Questions about a minibinder for a DUF2147 protein

The target, a DUF2147 domain-containing protein from Lichenihabitans (possibly one domain of it): MNIRKCLVALAAGYLMTLAPAYAAPKSVIGTWLTEDDAGRIRIELCKPGSDTICGFVVWMKSIKDDDGKIRLDEKNPDTKKRSRQLLGHELILSLKPNEDDRYAGKIYDADNGKSYDVTLWAEEPNEVRVKGCFLHYLCGSQTWKRVTDLAPGQLIGATGQPNGPRRDTE

The starting binder, 81 residues long: MKNYSADSILNKLKISIIENFVKKQVKDNPDIGYDGLLALVRKAAADTDDPEDKEELEDFAEVIVKHRDSVFTPEFFERVR

In silico complex, binder last:
Amino acid sequence: MNIRKCLVALAAGYLMTLAPAYAAPKSVIGTWLTEDDAGRIRIELCKPGSDTICGFVVWMKSIKDDDGKIRLDEKNPDTKKRSRQLLGHELILSLKPNEDDRYAGKIYDADNGKSYDVTLWAEEPNEVRVKGCFLHYLCGSQTWKRVTDLAPGQLIGATGQPNGPRRDTE
Amino acid sequence: MKNYSADSILNKLKISIIENFVKKQVKDNPDIGYDGLLALVRKAAADTDDPEDKEELEDFAEVIVKHRDSVFTPEFFERVR
Repeated sequence: MNIRKCLVALAAGYLMTLAPAYAAPKSVIGTWLTEDDAGRIRIELCKPGSDTICGFVVWMKSIKDDDGKIRLDEKNPDTKKRSRQLLGHELILSLKPNEDDRYAGKIYDADNGKSYDVTLWAEEPNEVRVKGCFLHYLCGSQTWKRVTDLAPGQLIGATGQPNGPRRDTE
Repeated sequence: MKNYSADSILNKLKISIIENFVKKQVKDNPDIGYDGLLALVRKAAADTDDPEDKEELEDFAEVIVKHRDSVFTPEFFERVR
């Protein structure tokens, strides 16, 4: 009785617990609302099995400029990319993990076509911090909040597909 | 032009960097305001030989000018003191 019940309970219990019911880990993967509500950034692995992350602007509070024209990535250093819509561009450029569960590398600023060094990490399950230190010592940060809804016009397609965002290398 | 509230996704990061810079400057210059901040950043850009640092300082000056009426107000300088 006890041995059979233990084996059955262990098998059933371990089958239920072998697919671990993890609490939501502190992960940077997901869709994040920027601190000023101006955009939603979808962070994903740059490719399957990679430990680097890439992030894409999948929603913008305003996709049009003051003249009612669709905003373009017009400052991009690659002249061939300047006619692409600003919506869908790659913001987080292959950030690499470091020793503290933080990611470091370049973040792209489409307003001037320049890239800046940042560190990005999940401080809480629903918050990521983005920190930049300019001139080696002038540091600042912002906090992005996880979103799980869909905003009107949000890109939902896989990266590289017509209804998805675009890689900088593509 | 006011519709630049569709501002760079990085604007808040840049503003936070400038805010921390002002907090440091207030210790030595408690009366610093918009004109003082802008002059100080522009002087640093002019005095800097490193082209990347010069470009970053010029970018900071542009952020300060662009957000004069929305961020770098007298209330902002009172808040950071």

The site consists mostly of strands. The binder's opening loop and first helix run along target residues Ile107, Asp109 and Leu138 to Gln142, while its third helix lies by the target's Lys114, Tyr116, Phe134 and Leu135. Every structure and binding effect here is computed, and none is measured. Each candidate carries mutations in the binder and is compared with the parent, the best design so far.

Binder Lys12, in the first helix, rests against the target's Asp36 and Gln142. Which way is Lys12 to Pro predicted to shift affinity?

Upward, and this candidate becomes the parent. Proline keeps both contacts, and binder Ile9 now reaches the target's Ala38. Proline's ring restricts the backbone and often suits a helix's first turn, so it may steady this stretch.

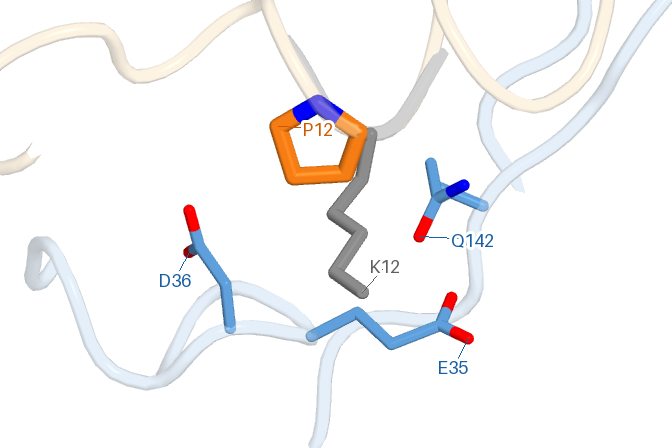
Lys12 to Pro by target Glu35, Asp36 and Gln142, with the old side chain gray, the new one orange and target residues blue. In every panel, a dashed line is a polar contact in that particular model; the discussion ignores those that don't recur across predictions.

Neither Glu19, in the first helix, nor Lys66, in the third, has a lasting contact with the target. Is predicted binding gained or reduced with Glu19 to Lys and Lys66 to Arg?

Gained, and both carry forward. Lys19 stays clear of the target, but Arg66 forms a salt bridge with the target's Asp111. Binder Asp59 also pairs with target Lys114 and no longer crowds the like-charged target Asp109. Better charge matching probably helps, though neither mutation is tested alone.

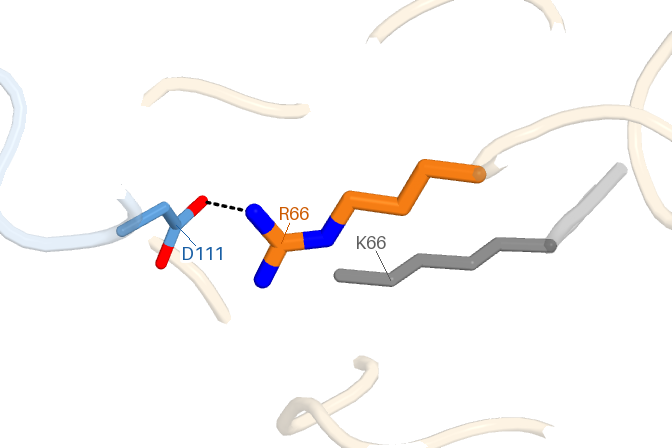
Lys66 to Arg, with target Asp111.

In the parent, Ala6 of the opening loop has no persistent hold on the target. Is Ala6 to Lys expected to bind more tightly or more loosely?

More loosely, so the parent stays. Lysine finds no partner either, while binder Leu13 loses the target's Gln142 and binder Asp59 loses the target's Lys114. The effect may be indirect, and the contacts give no clear cause.

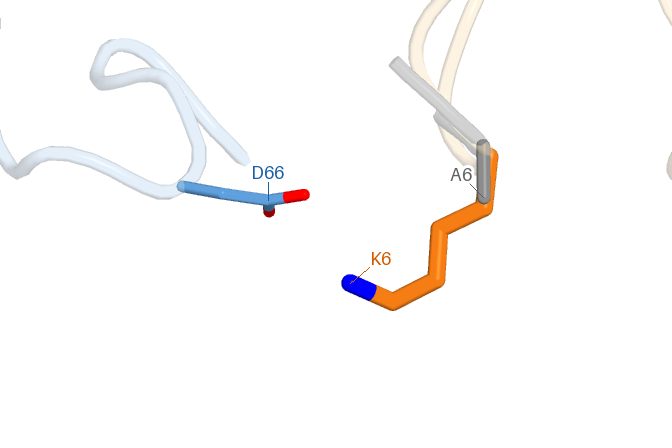
Ala6 to Lys, with target Asp66.

Binder Ser5 only grazes the target's Arg71, and Ala6 and His67 have no regular partners. Would a candidate with Ser5 to Pro, Ala6 to Lys and His67 to Tyr improve on the parent?

No, it is a predicted setback. Pro5 merely brushes the target's Arg71 and Asp111, and the other two make no stable contact. Lys6 is a reasonable suspect, since it also does harm alone.

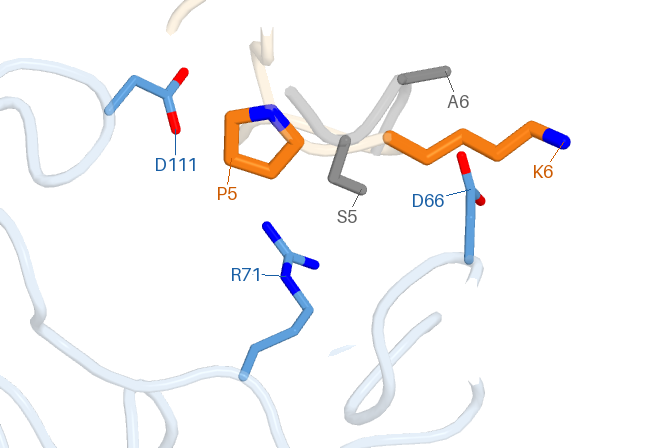
Ser5 to Pro and Ala6 to Lys, with target Asp66, Arg71 and Asp111.

Binder Lys14, in the first helix, forms salt bridges with the target's Asp109 and Asp111. Is Lys14 to Phe tolerated without loss of affinity?

Yes, predicted affinity is about unchanged, and the parent is kept. Phenylalanine gives up the salt bridges and settles against the target's Tyr116 and Phe134. Aromatic packing seems to repay roughly what the charge pairing supplied.

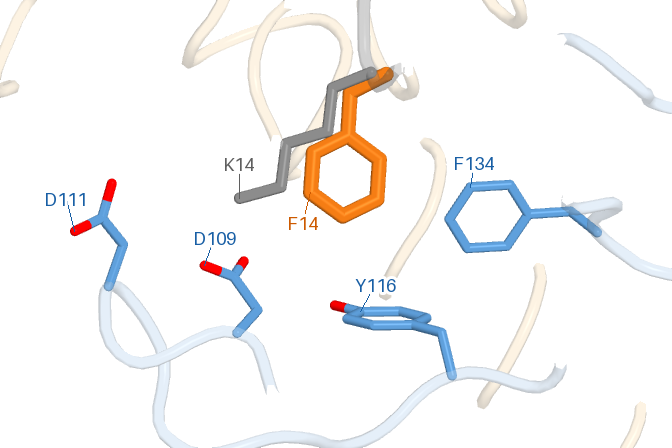
Lys14 to Phe, with target Asp109, Asp111, Tyr116 and Phe134.

Binder Ser8 hydrogen-bonds to the target's Asp111, Lys14 pairs with the same two aspartates, and Asp59 engages the target's Lys114 and Tyr116. Where does affinity go with Ser8 to Gln, Lys14 to Glu and Asp59 to Leu?

Sharply downward in the prediction, which finds no reliable bound arrangement. Glu14 would put a negative charge beside the target's aspartates, a plausible source of repulsion, but the other two mutations also disturb polar contacts and may share the blame.

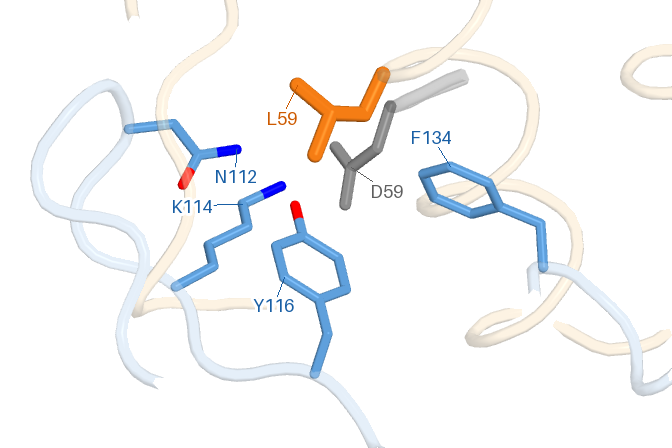
Asp59 to Leu, overlaid on the parent's pose, with target Asn112, Lys114, Tyr116 and Phe134.

Binder Lys14 still pairs with the target's Asp109 and Asp111, while Asn29, in a loop, and His67, in the third helix, have no firm contacts. Does binding gain or lose with Lys14 to Phe, Asn29 to Asp and His67 to Tyr?

It is predicted to gain, and all three enter the parent. Phe14 again lies against the target's Tyr116 and Phe134, and binder Leu13 picks up target Lys131. Since Phe14 alone makes little difference, the gain seems to need one or both of the others. Neither engages the target, so the contacts leave their role unexplained.

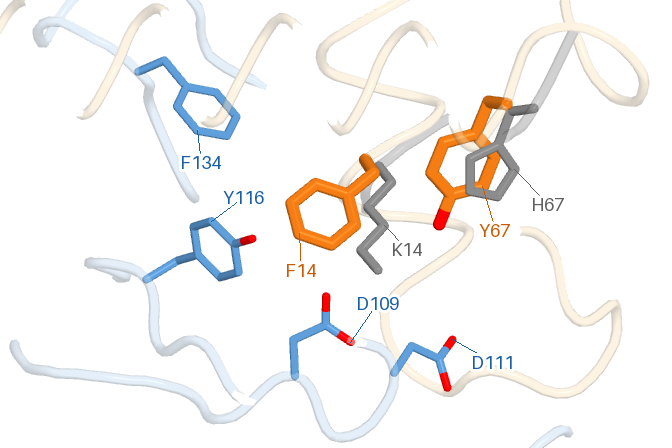
Lys14 to Phe and His67 to Tyr, with target Asp109, Asp111, Tyr116 and Phe134.

In the third helix, Leu57 touches the target's Leu135, Phe60 touches its Phe134 and Leu138, and Glu62 pairs with its Lys114. Does a candidate with Leu57 to Ala, Phe60 to Tyr and Glu62 to Lys bind more tightly or more loosely?

Far more loosely, as modelled. Ala57 and Tyr60 contact only the target's Phe134, abandoning its two leucines, and Lys62 has no salt bridge. Thinner hydrophobic packing and the reversed charge could both contribute.

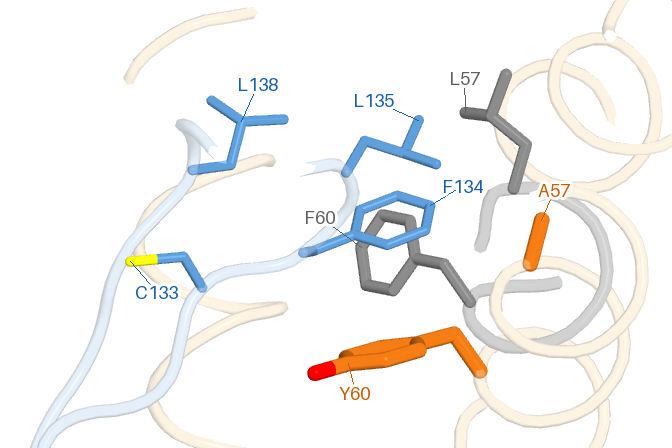
Phe60 to Tyr and Leu57 to Ala, with target Cys133, Phe134, Leu135 and Leu138.

Binder Asp53, Glu56 and Leu57 all lean on the target's Leu135, and Glu56 also hydrogen-bonds to its backbone. Would Asp53 to Asn, Glu56 to Arg and Leu57 to Met make a better binder?

No, the predicted setback is large. All three new side chains leave Leu135 for the target's Phe134, with Arg56 also touching its Tyr116. The binder's Glu62 and Arg66 each lose a salt bridge too, suggesting that the hold on Leu135 helps position this whole helix.

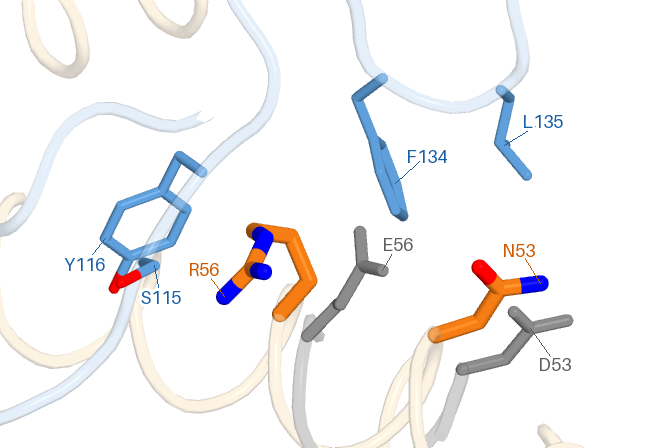
Glu56 to Arg and Asp53 to Asn, with the parent overlaid on the new pose, beside target Ser115, Tyr116, Phe134 and Leu135.

Binder Ile17, in the first helix, nestles among the target's Phe134, Leu138, Cys139 and Gly140. Can it take Ile17 to Phe without losing affinity?

No, much of the predicted affinity is lost. The ring reaches the target's Gly132 but lets go of its Leu138, and binder Phe14 parts from target Phe134. Although still hydrophobic, phenylalanine is probably too bulky for a spot so close to the target's backbone.

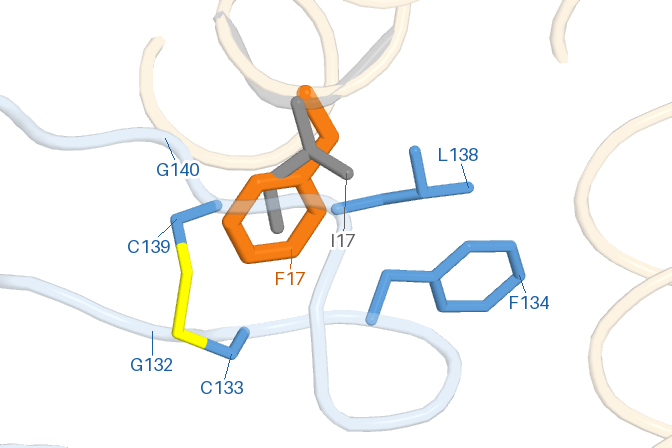
Ile17 to Phe, with target Gly132, Cys133, Phe134, Leu138, Cys139 and Gly140.

Binder Ile9, in the opening loop, fits against the target's Thr34, Ile41 and Leu91, and Leu57 against its Leu135. In which direction do Ile9 to Met and Leu57 to Val move affinity?

Downward, by prediction. Val57 keeps its partner, while Met9 trades the target's Thr34 and Ile41 for its Ala38, Gly39 and Val57. Flexible methionine may fill this hollow less snugly than branched isoleucine, though the shorter side chain at binder position 57 could also matter.

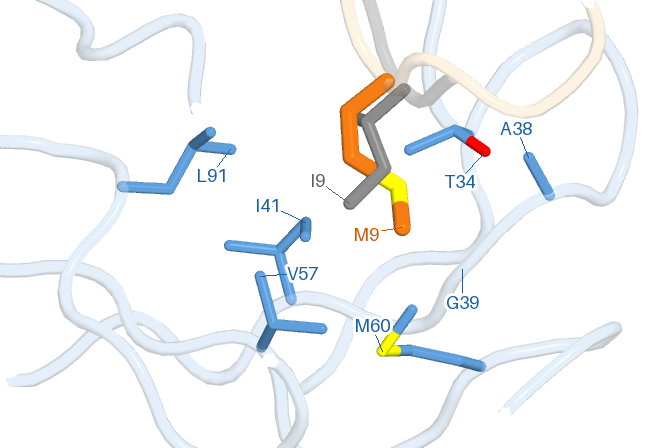
Ile9 to Met, with target Thr34, Ala38, Gly39, Ile41, Val57, Met60 and Leu91.

Binder Phe14 meets the target's Tyr116 and Phe134, Glu56 holds its Leu135, and Arg66 now pairs with its Asp109 and Asp111. Is binding strengthened or reduced by Phe14 to Ile, Glu56 to Asp and Arg66 to Tyr?

Reduced, the computation says. Asp56 preserves the old contacts, but Ile14 no longer reaches the target's Phe134, and Tyr66 only skims its Asp111. With neither binder position 14 nor 66 positive, the target's aspartates probably lack a charge partner.

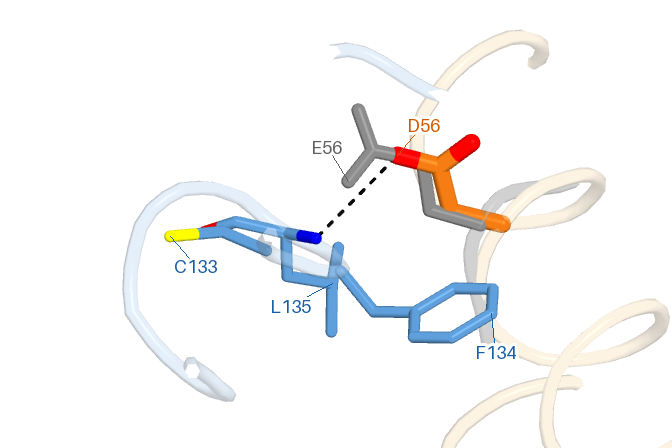
Glu56 to Asp, with target Cys133, Phe134 and Leu135.

Binder Leu10, at the start of the first helix, sits against the target's Ile107 and Asp109. Does Leu10 to Lys tighten or loosen binding?

It loosens predicted binding greatly, and the binder shifts on the target. Lysine leaves the target's Ile107, lying instead by its Asp109 and Tyr116 with a backbone hydrogen bond to Asp109. Despite the nearby acid, this position appears to need hydrophobic packing.

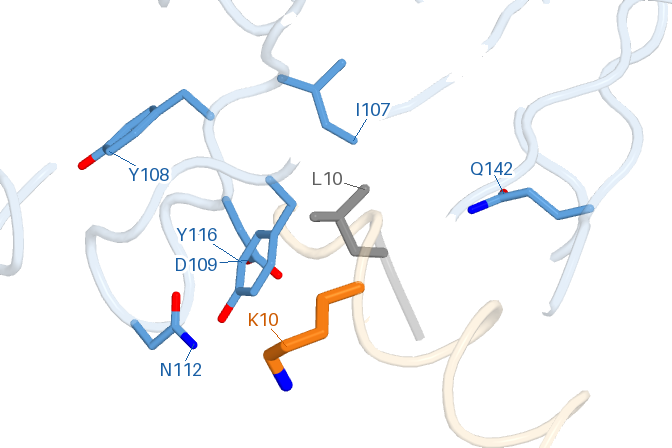
Leu10 to Lys, with target Ile107, Tyr108, Asp109, Asn112, Tyr116 and Gln142.

The parent keeps Leu10 against the target's Ile107 and Asp109. Would Leu10 to Val be an improvement?

No, it is expected to be a step back, though a smaller one than lysine. Valine retains both contacts, but binder Ile9 loses the target's Ile41. Being shorter and less suited to a helix, valine may seat this segment less well.

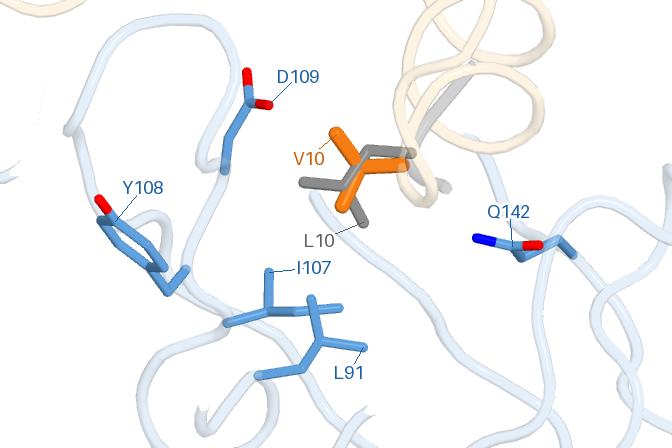
Leu10 to Val, with target Leu91, Ile107, Tyr108, Asp109 and Gln142.

Binder Ser8 hydrogen-bonds to the target's Asp111, Phe21 covers its Leu138, and Lys24 just brushes its Tyr137. Are Ser8 to Phe, Phe21 to Ser and Lys24 to Phe tolerated?

No, predicted affinity falls steeply, and no trustworthy complex emerges. Phe8 cannot make serine's side-chain hydrogen bond, and Ser21 offers the target's Leu138 little hydrophobic surface. Either could be costly, but their effects cannot be separated from each other or from Phe24.

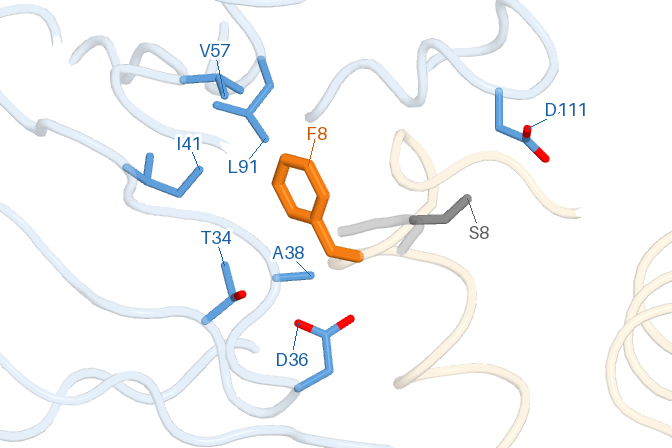
Ser8 to Phe, with target Thr34, Asp36, Ala38, Ile41, Val57, Leu91 and Asp111.

Binder Phe14 and Ile17 both touch the target's Phe134, with Phe14 also on its Tyr116 and Ile17 on its Leu138 to Gly140. Which way do Phe14 to Met and Ile17 to His push affinity?

Far downward, the prediction indicates, with the binder's placement left uncertain. A polar ring probably fits poorly in isoleucine's tight hydrophobic spot, although Met14 may add to the loss.

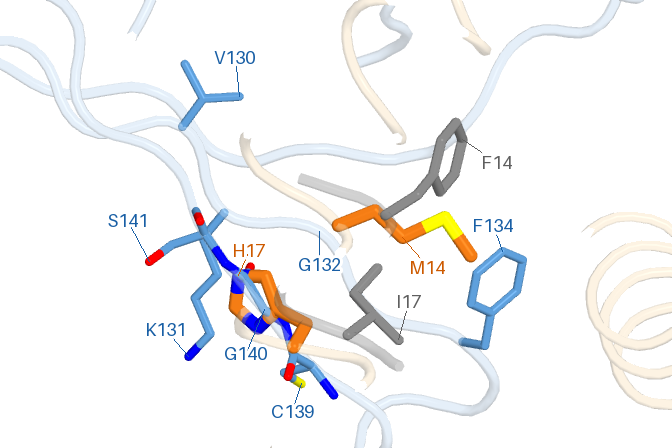
Ile17 to His and Phe14 to Met, overlaid on the parent's pose, with target Val130, Lys131, Gly132, Phe134, Cys139, Gly140 and Ser141.

Binder Pro12 contacts the target's Glu35, Asp36 and Gln142, Ile17 its patch around Phe134, and Leu57 its Leu135. Is binding gained or reduced with Pro12 to Thr, Ile17 to Lys and Leu57 to Trp?

Greatly reduced in the model, which settles on no convincing pose. Burying a charge at position 17 is a likely cost, but giving up the proline and adding a bulky tryptophan may hurt as well.

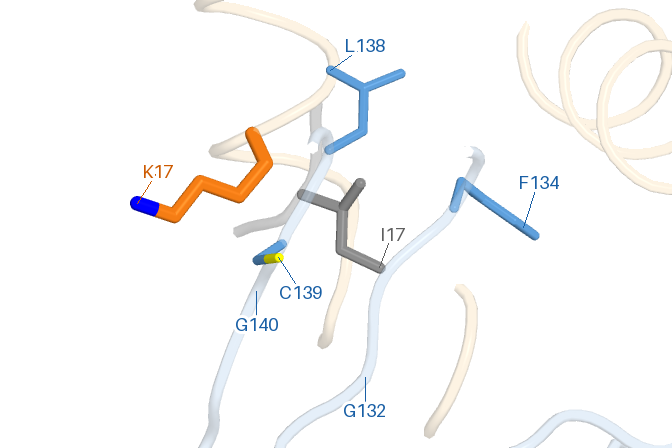
Ile17 to Lys, with target Gly132, Phe134, Leu138, Cys139 and Gly140.

Binder Asp59, in the third helix, pairs with the target's Lys114 and rests on its Tyr116. Does Asp59 to Gln bind more tightly or more loosely than the parent?

Neither; it is predicted to bind about as well, and the parent stays. Glutamine keeps the contact with Tyr116 and drops the salt bridge. That bridge seems dispensable, perhaps because binder Glu62 also pairs with the target's Lys114.

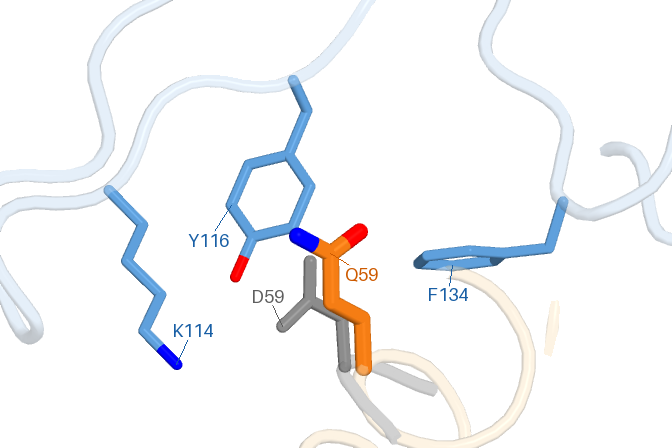
Asp59 to Gln, with target Lys114, Tyr116 and Phe134.

The best design overall carries Lys12 to Pro, Lys14 to Phe, Glu19 to Lys, Asn29 to Asp, Lys66 to Arg and His67 to Tyr. It is predicted to bind far better than the start, through a confidently modelled interface.

Its sequence: MKNYSADSILNPLFISIIKNFVKKQVKDDPDIGYDGLLALVRKAAADTDDPEDKEELEDFAEVIVRYRDSVFTPEFFERVR

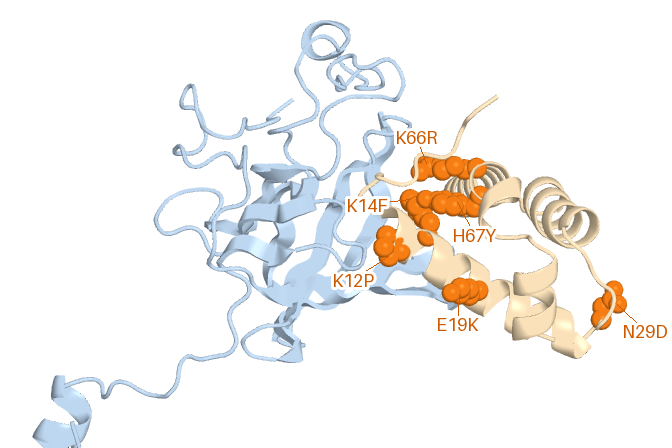
The final complex, with the target pale blue, the binder pale orange and side chains that differ from the start as orange spheres.

What, then, does this target want from a binder?

The predictions favor closely fitted hydrophobic side chains along the binder's first helix and the loop before it. The clearest cases are Leu10 on the target's Ile107 and Ile17 among its Phe134 and Leu138 to Gly140. Proline is favored at binder position 12, and position 14 accepts either lysine by the target's aspartates or phenylalanine on its aromatic rings. Binder Ser16 and Asn20 hydrogen-bond to the target's backbone but are untested.

On evidence from combined mutations, the predictions also favor keeping binder Ile9 in its hollow, Ser8 by target Asp111, Phe21 and Phe60 on target Leu138, and Glu56 and Leu57 on target Leu135. They favor complementary charges too, with binder Arg66 facing the target's Asp109 and Asp111 and binder Glu62 facing its Lys114, while position 59 can be a neutral glutamine.

They argue against lysine at binder position 6, a shorter or charged side chain at 10, and extra bulk at 17. Less certainly, they disfavor polar residues at 17, an acid at 14, and changes that pull the third helix off the target's Leu135.